A tryptophan in a loop, next to a strand-borne lysine, marks one end of this site on an O-methyltransferase domain-containing protein from Phaseoleae. The rest is largely nonpolar helix and strand surface.

Target sequence: MASDSQMVNLALRDCNLVFEGLESIVDVGGGTGATAKIISDAFPHLKFIVFDRPQVVGNLPGTNTLTYVGGDMFKSIPEADAVILKWILHNWTDKDCIKILENCKEAISSNGKRGKVILIDIVINEKQDEHEFTNLKQLMNVNMACVNGKERSEEEWKKLFMEAGFKDYKITNLTGLLSLVEIYP

Starting design, a 66-residue minibinder: SSELEKMNLEELKRLKMFYALMLQVMEDMPGADSPEMQAIMAEFRRMKKMSEKAIPAKKKKDAANQ

Structure prediction before any mutation:
């Protein structure tokens, strides 16, 4: 595990910049809004749309800064400065991921600012250093447990992003293989 | 720890947010029950709790210095 100082630096320098300058976020597959509530605590000016299937969010009450919207991510995603895909795409085929990402791109393209998709998922390092995996064997166990999912390398992720029409991305390694990827149209 | 004592209130809230988000992601991952994942999550829970405790103490200290 990374030292406490390394995790503090990751948290305060790398990951907090992800939310800088945003005014609105759609949390796709956000369930009852736990992620949105956590982020709102640190960034109280952010407006959240928690987007999920109607049967998940249909009767949930919102707040001044958090709205629940029912829908189908394969049809459309509500407009926002950014879209969060936290632990969503690993369950889907390449074709399905490309469709979701295309809808994300449309959702973030409606303002005069460059929007982004914030992906939190596993990124496998195909050209891995053996010592990297020695300290991160704990996430190797997680990869083994994802038997019904599809774990992807950076190159496999890049192909999906580019096919969906995105032009650039930035990977921030969180712990082990778990990463935060900012994807730019 | 001594690093938390150096942080201002905004930094403490963002550190708390970081660990809360990491725990949420890891709880939803397949294999969250493995001993290795549970050890990482326990450390993140500890750090989150330390951040939470530091926030009221920092507010009290800032108020006393006014």
């Amino acid at each position: 595990m990374a030292s406490d100082s390394q995790m503090v630096n990751l948290a305060l320098r790398d990951c907090n910049l992800v939310f800088e300058g945003l005014e609105s976020i759609v949390d796709v597959g956000g369930g009852t809004g736990a992620t949105a509530k956590i982020i709102s605590d640190a960034f109280p000016h952010l407006k959240f749309i928690v987007f999920d299937r109607p049967q998940v969010v249909g009767n949930l009450p919102g707040t001044n800064t958090l709205t629940y919207v029912g829908g189908d991510m394969f049809k459309s995603i509500p407009e926002a400065d950014a879209v969060i895909l936290k632990w969503i795409l690993h369950n889907w085929t390449d074709k399905d991921c490309i469709k979701i990402l295309e809808n994300c791109k449309e959702a973030i393209s409606s303002n005069g600012k460059r929007g982004k998709v914030i992906l939190i998922d596993i990124v496998i390092n195909e050209k891995q250093d053996e010592h990297e995996f020695t300290n991160l064997k704990q996430l190797m166990n997680v990869n083994m447990a994802c038997v019904n999912g599809k774990e992807r390398s950076e190159e496999e992720w890049k192909k999906l992003f580019m096919e969906a029409g995105f032009k650039d991305y930035k990977i921030t390694n969180l712990t082990g293989l778990l990463s935060l990827v900012e994807i730019y149209p | 720890s001594s690093e938390l004592e150096k942080m201002n209130l905004e930094e403490l809230k963002r550190l708390k947010m970081f660990y809360a988000l990491m725990l949420q992601v890891m709880e939803d991952m397949p294999g969250a029950d493995s001993p290795e994942m549970q050890a990482i999550m326990a450390e993140f829970r500890r750090m989150k709790k330390m951040s939470e405790k530091a926030i009221p103490a920092k507010k009290k200290k800032d108020a006393a210095n006014q």

All structures here are computed, as is every verdict on whether binding rises, falls or holds. The binder lies across the site mainly with its second helix. Each design is compared with the parent, the best design up to that point. Target residues are labelled as such, and all others belong to the binder.

## Design 1: positions 29 and 37

M29->L + M37->S replaces a loop methionine resting on target W87 and V142, and a third-helix methionine also on target V142. Computed against the parent, the pair is flat for binding and is not kept. L29 retains target W87, while S37 has no stable partner, so the contacts with target V142 appear dispensable.

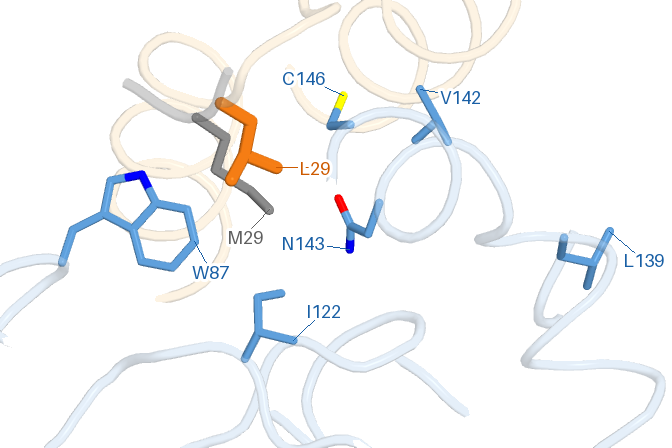
M29->L near target W87 and V142, with the old side chain gray, the new one orange and target residues blue. In every panel, a dashed line is a polar contact in that particular model; a bond that most other predictions lack is treated as absent in the text.

## Design 2: position 24

Q24->D alters a second-helix residue that hydrogen-bonds to target T35 and leans on target K86. Per the model, it probably enhances recognition, and this becomes the parent. D24 keeps the hydrogen bond, meets target I38 and forms a salt bridge with target K86, while V25 gains a backbone hydrogen bond to target W87. Pairing the lysine with a negative charge is the likely benefit.

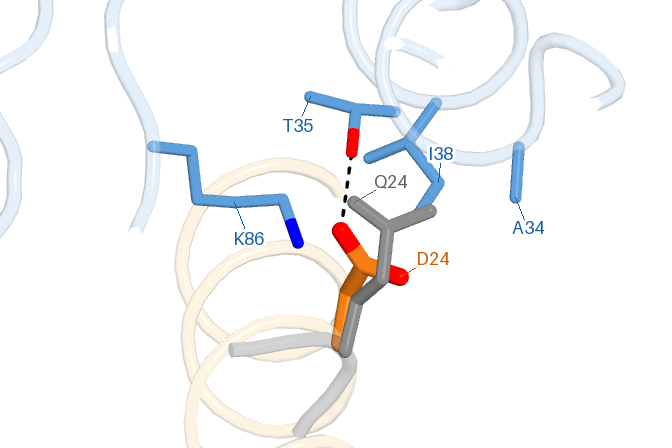
Q24->D with target T35, I38 and K86.

## Design 3: positions 11 and 21

E11->D + L21->E changes two second-helix residues: E11 rests on target L12, and L21 grazes target T35 and I38. In predicted binding, this is a large step backward. The model cannot place the binder with confidence. A carboxylate facing a mostly nonpolar surface at 21 is a plausible cause, though the shortening at 11 may contribute.

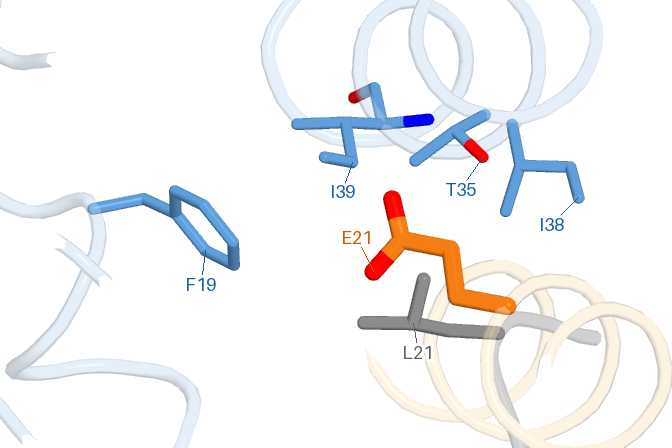
L21->E overlaid on the parent's pose, with target F19, T35, I38 and I39.

## Design 4: positions 3 and 22

E3->Q + M22->F involves a first-helix hydrogen bond to target S5 and a second-helix contact with target L174 and T175. The computed result is negative for binding. Q3 only brushes the target, and F22 lies against target I120, L174 and L178, while the backbone bond from V25 to target W87 disappears. The rigid ring may displace the helix, but the lost bond at 3 could also matter.

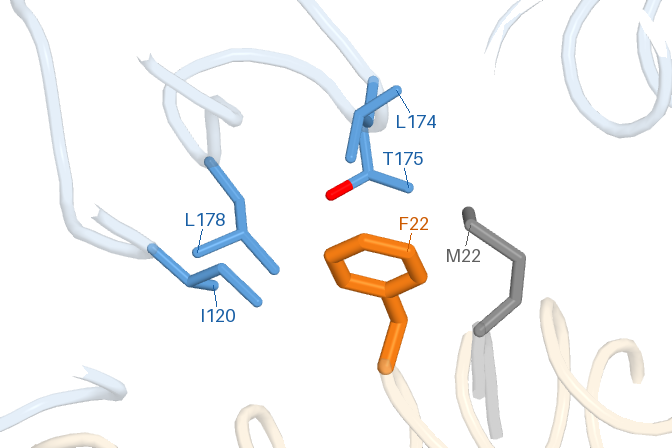
M22->F among target I120, L174, T175 and L178.

## Design 5: positions 24 and 31

D24->E + G31->N lengthens the acid paired with target K86 and replaces a loop glycine skimming target N143. The model suggests that this severely impairs recognition. E24 still hydrogen-bonds to target T35 and touches the lysine, but the salt bridge is gone, as is V25's backbone bond. N31 settles on target N143. The longer acid may fit poorly, or the loop may need glycine's flexibility.

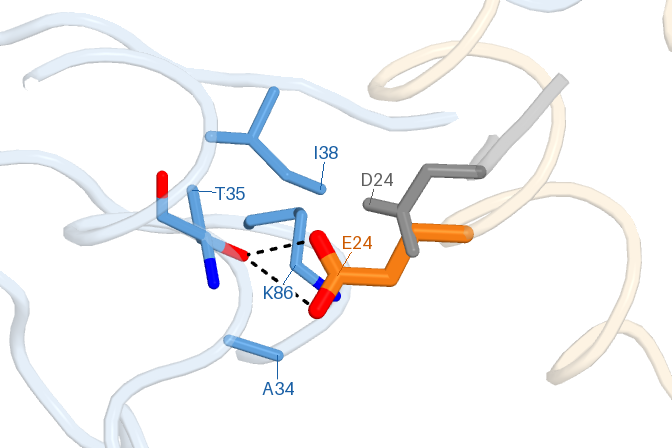
D24->E with target A34, T35, I38 and K86.

## Design 6: positions 34 and 46

S34->T + R46->M changes a loop serine just reaching target L139 and a third-helix arginine with no lasting contact. Predicted binding neither gains nor loses, and the parent stays. T34 sits more fully against target L139 and M46 remains unengaged, suggesting that both positions are peripheral.

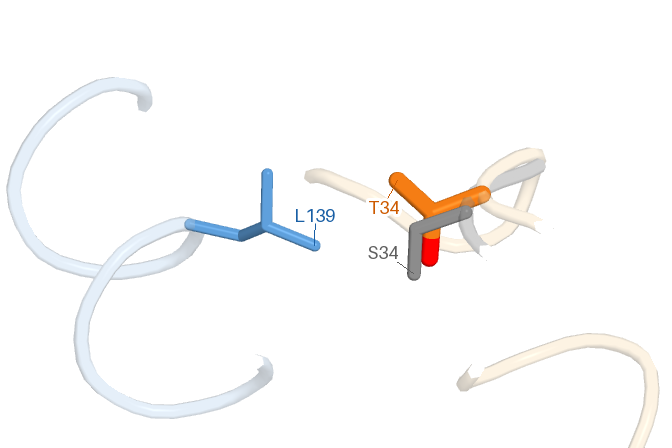
S34->T beside target L139.

## Design 7: positions 14 and 25

R14->Y + V25->I acts on the second helix. R14 lies on target N16 and F43 and forms a salt bridge with target E20, while V25 nestles among target K86, W87, I120 and L178. The pair computes as positive for binding and is carried forward. Y14 keeps the packing without the salt bridge, I25 keeps valine's partners, and L21 now reaches target F19. Fuller nonpolar packing may explain the gain, but neither substitution can be credited alone.

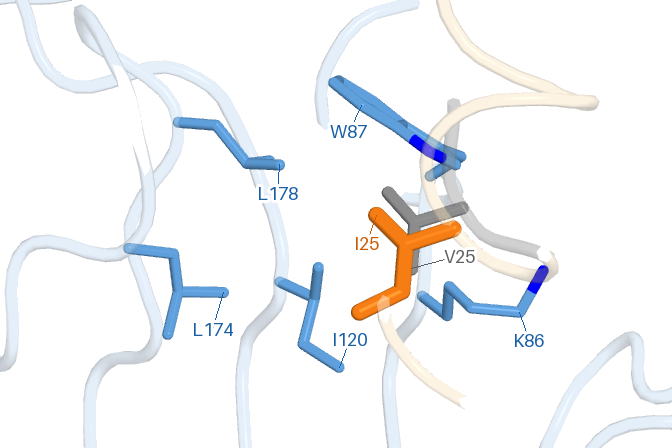
V25->I among target K86, W87, I120 and L178.

## Design 8: position 18

F18->V removes a second-helix ring set against target M7, L10, A11 and C15. Per the model, recognition probably suffers badly. V18 reaches only target A11, the binder shifts, and D24 loses its hold on target T35. The ring seems to fill a hollow that fixes the position of the whole helix.

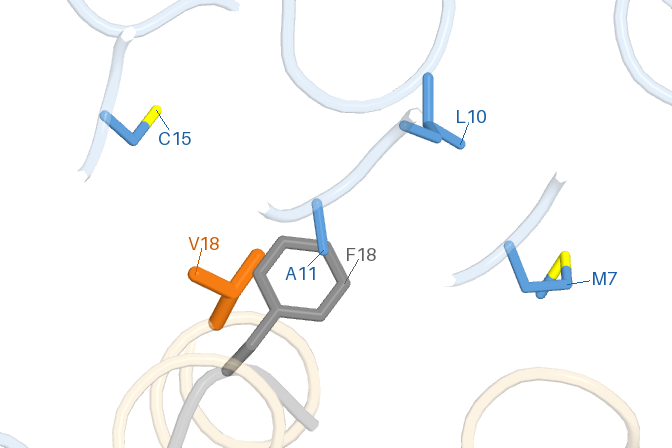
F18->V with target M7, L10, A11 and C15.

## Design 9: positions 18 and 36

F18->M + E36->Q replaces the same ring and a third-helix glutamate lying on target N141. For predicted binding, this is a major setback. The binder moves again, with M18 on target L174, Q36 on target V142, and D24's hydrogen bond broken. The resemblance to design 8 suggests that a flexible nonpolar chain cannot stand in for the ring, although Q36 may play a part.

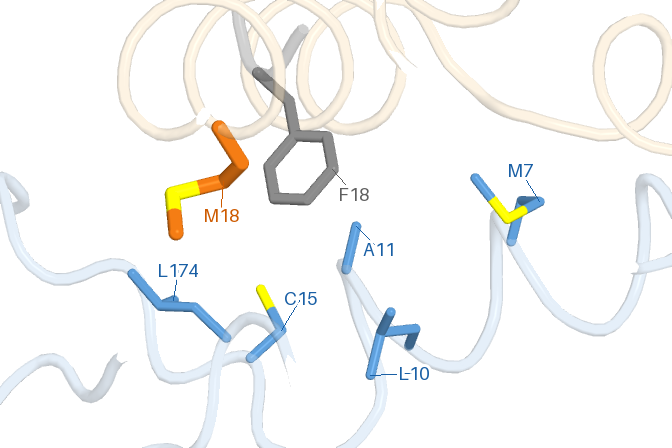
F18->M with target M7, L10, A11, C15 and L174.

## Design 10: positions 18 and 21

F18->L + L21->R changes that ring together with the leucine now touching target F19. The computed effect on binding is strongly negative, and no reliable placement emerges. Losing the ring or driving a charge into nonpolar surface could each account for it.

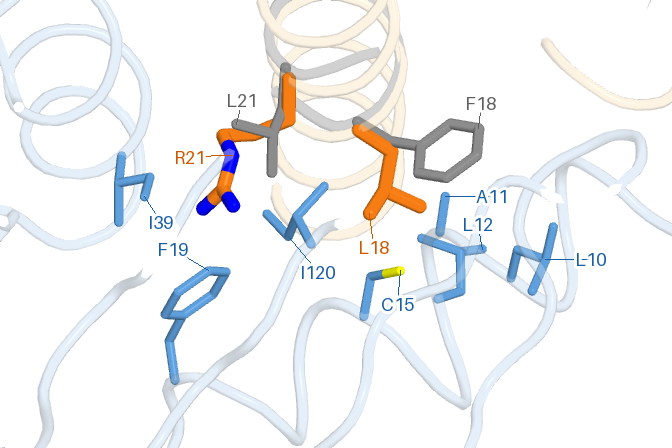
F18->L + L21->R overlaid on the parent's pose, with target L10, A11, C15, F19 and I39.

## Design 11: position 14

Y14->G strips away the side chain covering target N16 and F43. The model indicates that this probably impairs recognition. G14 scarcely meets target L12 and N16, and nearby M7, E11 and L15 lose their usual contacts. Lost packing and glycine's tendency to loosen a helix are both likely contributors.

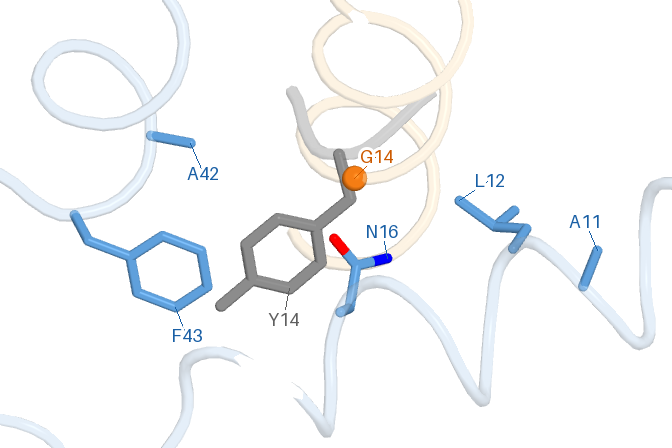
Y14->G near target L12, N16 and F43.

## Design 12: positions 4 and 37

L4->M + M37->L changes a first-helix leucine with no consistent partner and the methionine on target V142. In predicted binding, this improves on the parent and replaces it. M4 is also unengaged and L37 only grazes target V142, so the contacts do not explain the gain.

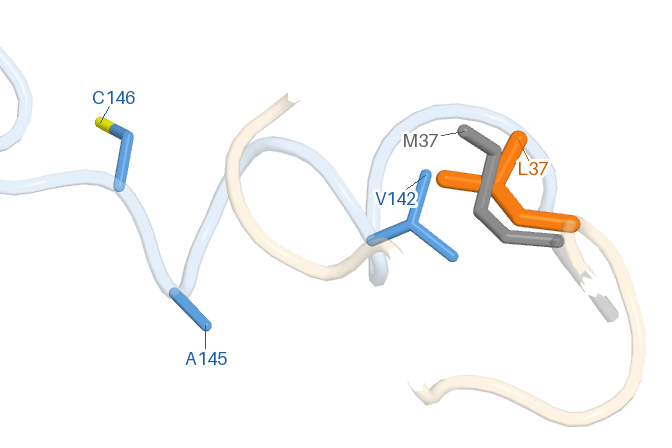
M37->L near target V142, A145 and C146.

## Design 13: positions 26 and 28

M26->I + D28->E alters the end of the second helix, where M26 brushes target L178 and D28 forms a salt bridge with target K86. Computed binding is flat, so the parent stands. Both interactions survive, suggesting that an acid of either length can reach the lysine from 28.

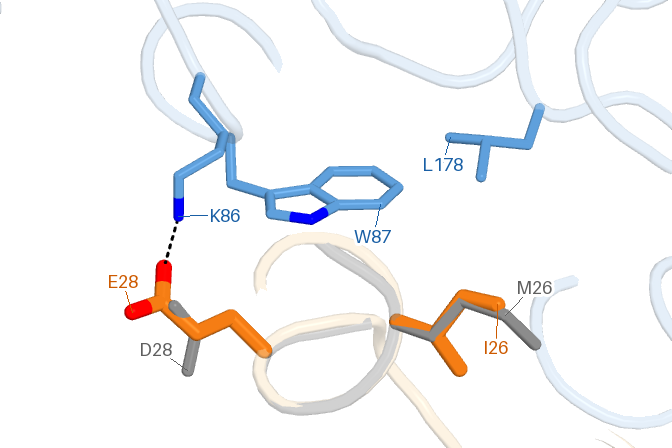
M26->I + D28->E with target K86, W87 and L178.

## Design 14: position 21

L21->K replaces the leucine lying against target F19 and I39. Per the model, recognition is probably greatly weakened, and the binder finds no dependable pose. This single substitution supports the reading of designs 3 and 10: burying a charge of either sign here appears costly.

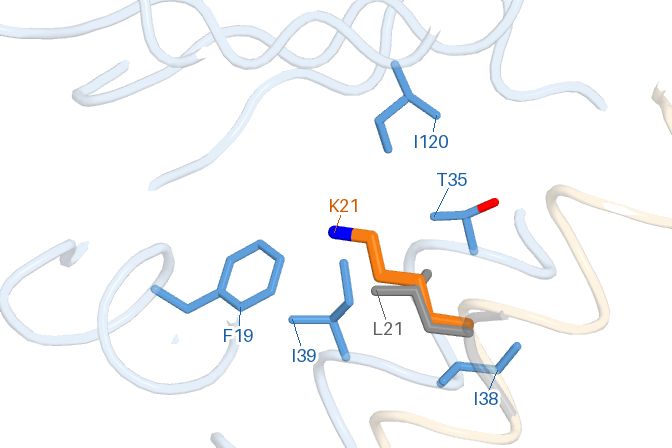
L21->K overlaid on the parent's pose, with target F19, I38, I39 and I120.

## Design 15: positions 25 and 37

I25->T + L37->M changes the isoleucine against target W87, I120 and L178, and the leucine grazing target V142. Predicted binding falls far behind the parent. T25 hydrogen-bonds to target K86 but loses target I120 and the backbone bond to target W87. M37 meets target L136, and F18 slips off target M7 and L10. Since earlier parents carried M37, the polar threonine in a nonpolar pocket is the likelier cause.

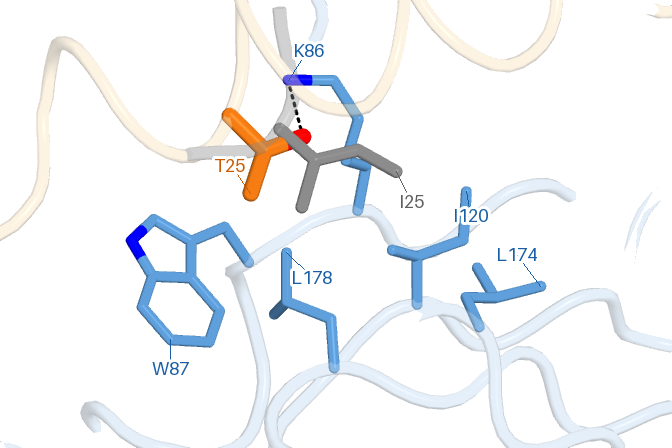
I25->T among target K86, W87, I120 and L178.

## Design 16: positions 30 and 31

P30->K + G31->L replaces a loop proline resting on target W87 and H90, and its unengaged glycine neighbour. The pair computes as negative for binding. K30 gives up both rings and just reaches target V147, while L31 lies on target N143 and V147. The proline's packing, or the turn it makes with glycine, probably outweighs these new contacts.

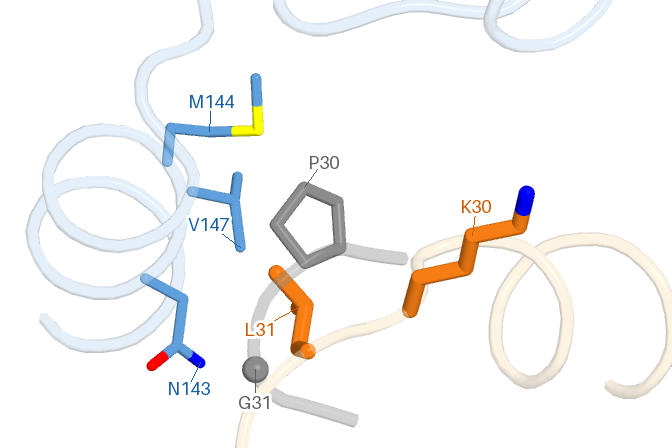
P30->K + G31->L near target N143, M144 and V147, with the parent overlaid on the new pose.

## Design 17: position 14

Y14->I exchanges the tyrosine, now on target N16, A42 and F43, for a branched side chain. The model suggests that recognition is left intact, and the parent is retained. I14 covers target L12, N16 and F43. Taken with the glycine result, this position seems to need bulk but not necessarily a ring.

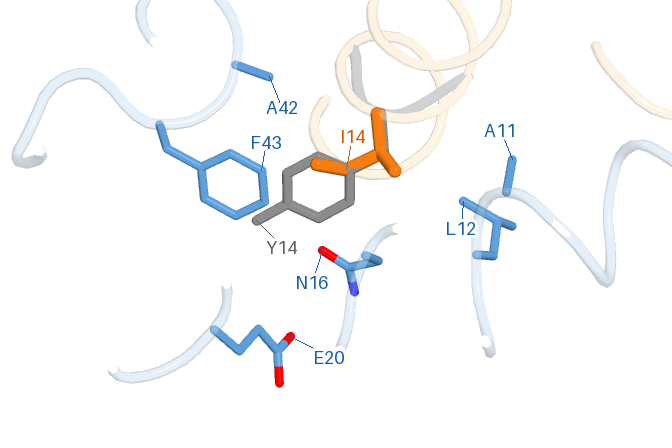
Y14->I with target L12, N16, A42 and F43.

## Design 18: positions 25 and 29

I25->F + M29->R enlarges the residue against target W87, I120 and L178, and adds a charge to the loop position on target W87. In predicted binding, it is a step backward. F25 keeps the backbone bond but trades packing on the tryptophan for target K86 and L174. R29 stays on the tryptophan, and M17 loses target I38 and I39. The ring may be too large, or the arginine may be unwelcome near the lysine.

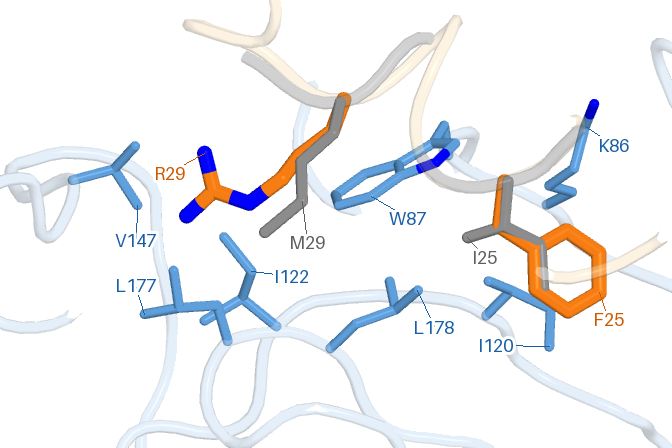
I25->F + M29->R with target K86, W87, I120 and L178.

## What the target favors

The best overall is design 12, carrying L4->M + R14->Y + Q24->D + V25->I + M37->L. It has a confidently modelled interface and is predicted to bind far better than the start.

Final sequence: SSEMEKMNLEELKYLKMFYALMLDIMEDMPGADSPELQAIMAEFRRMKKMSEKAIPAKKKKDAANQ

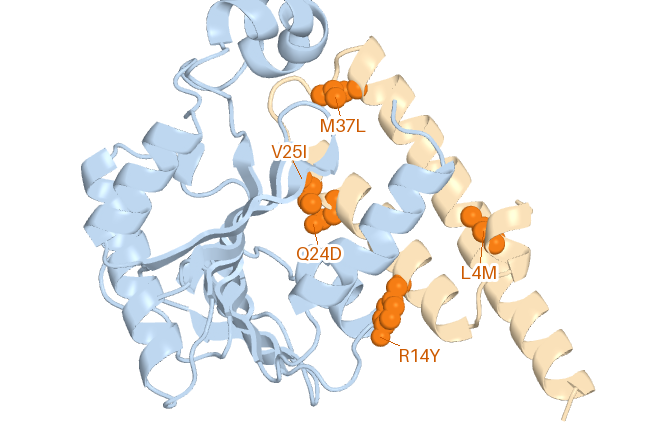
The final complex, with the target pale blue, the binder pale orange and side chains that differ from the start as orange spheres.

The predictions favor a second helix with a continuous nonpolar face: phenylalanine at 18 against target M7, L10, A11 and C15, leucine at 21 against target F19 and I39, and isoleucine or valine at 25 beside target W87. Position 14 suits a bulky residue such as tyrosine or isoleucine. M17, which was never varied, and M22 complete this face.

At the polar end, they favor aspartate at 24, linking target T35 and K86, and accept either acid at 28. The proline and glycine at 30 and 31 are best preserved, whereas 26, 34 and 46 appear tolerant.

The predictions argue most clearly against a smaller side chain at 18, a charge at 21 and glycine at 14. On the less certain evidence of paired substitutions, they also disfavor glutamate at 24, threonine at 25 and phenylalanine at 22 or 25.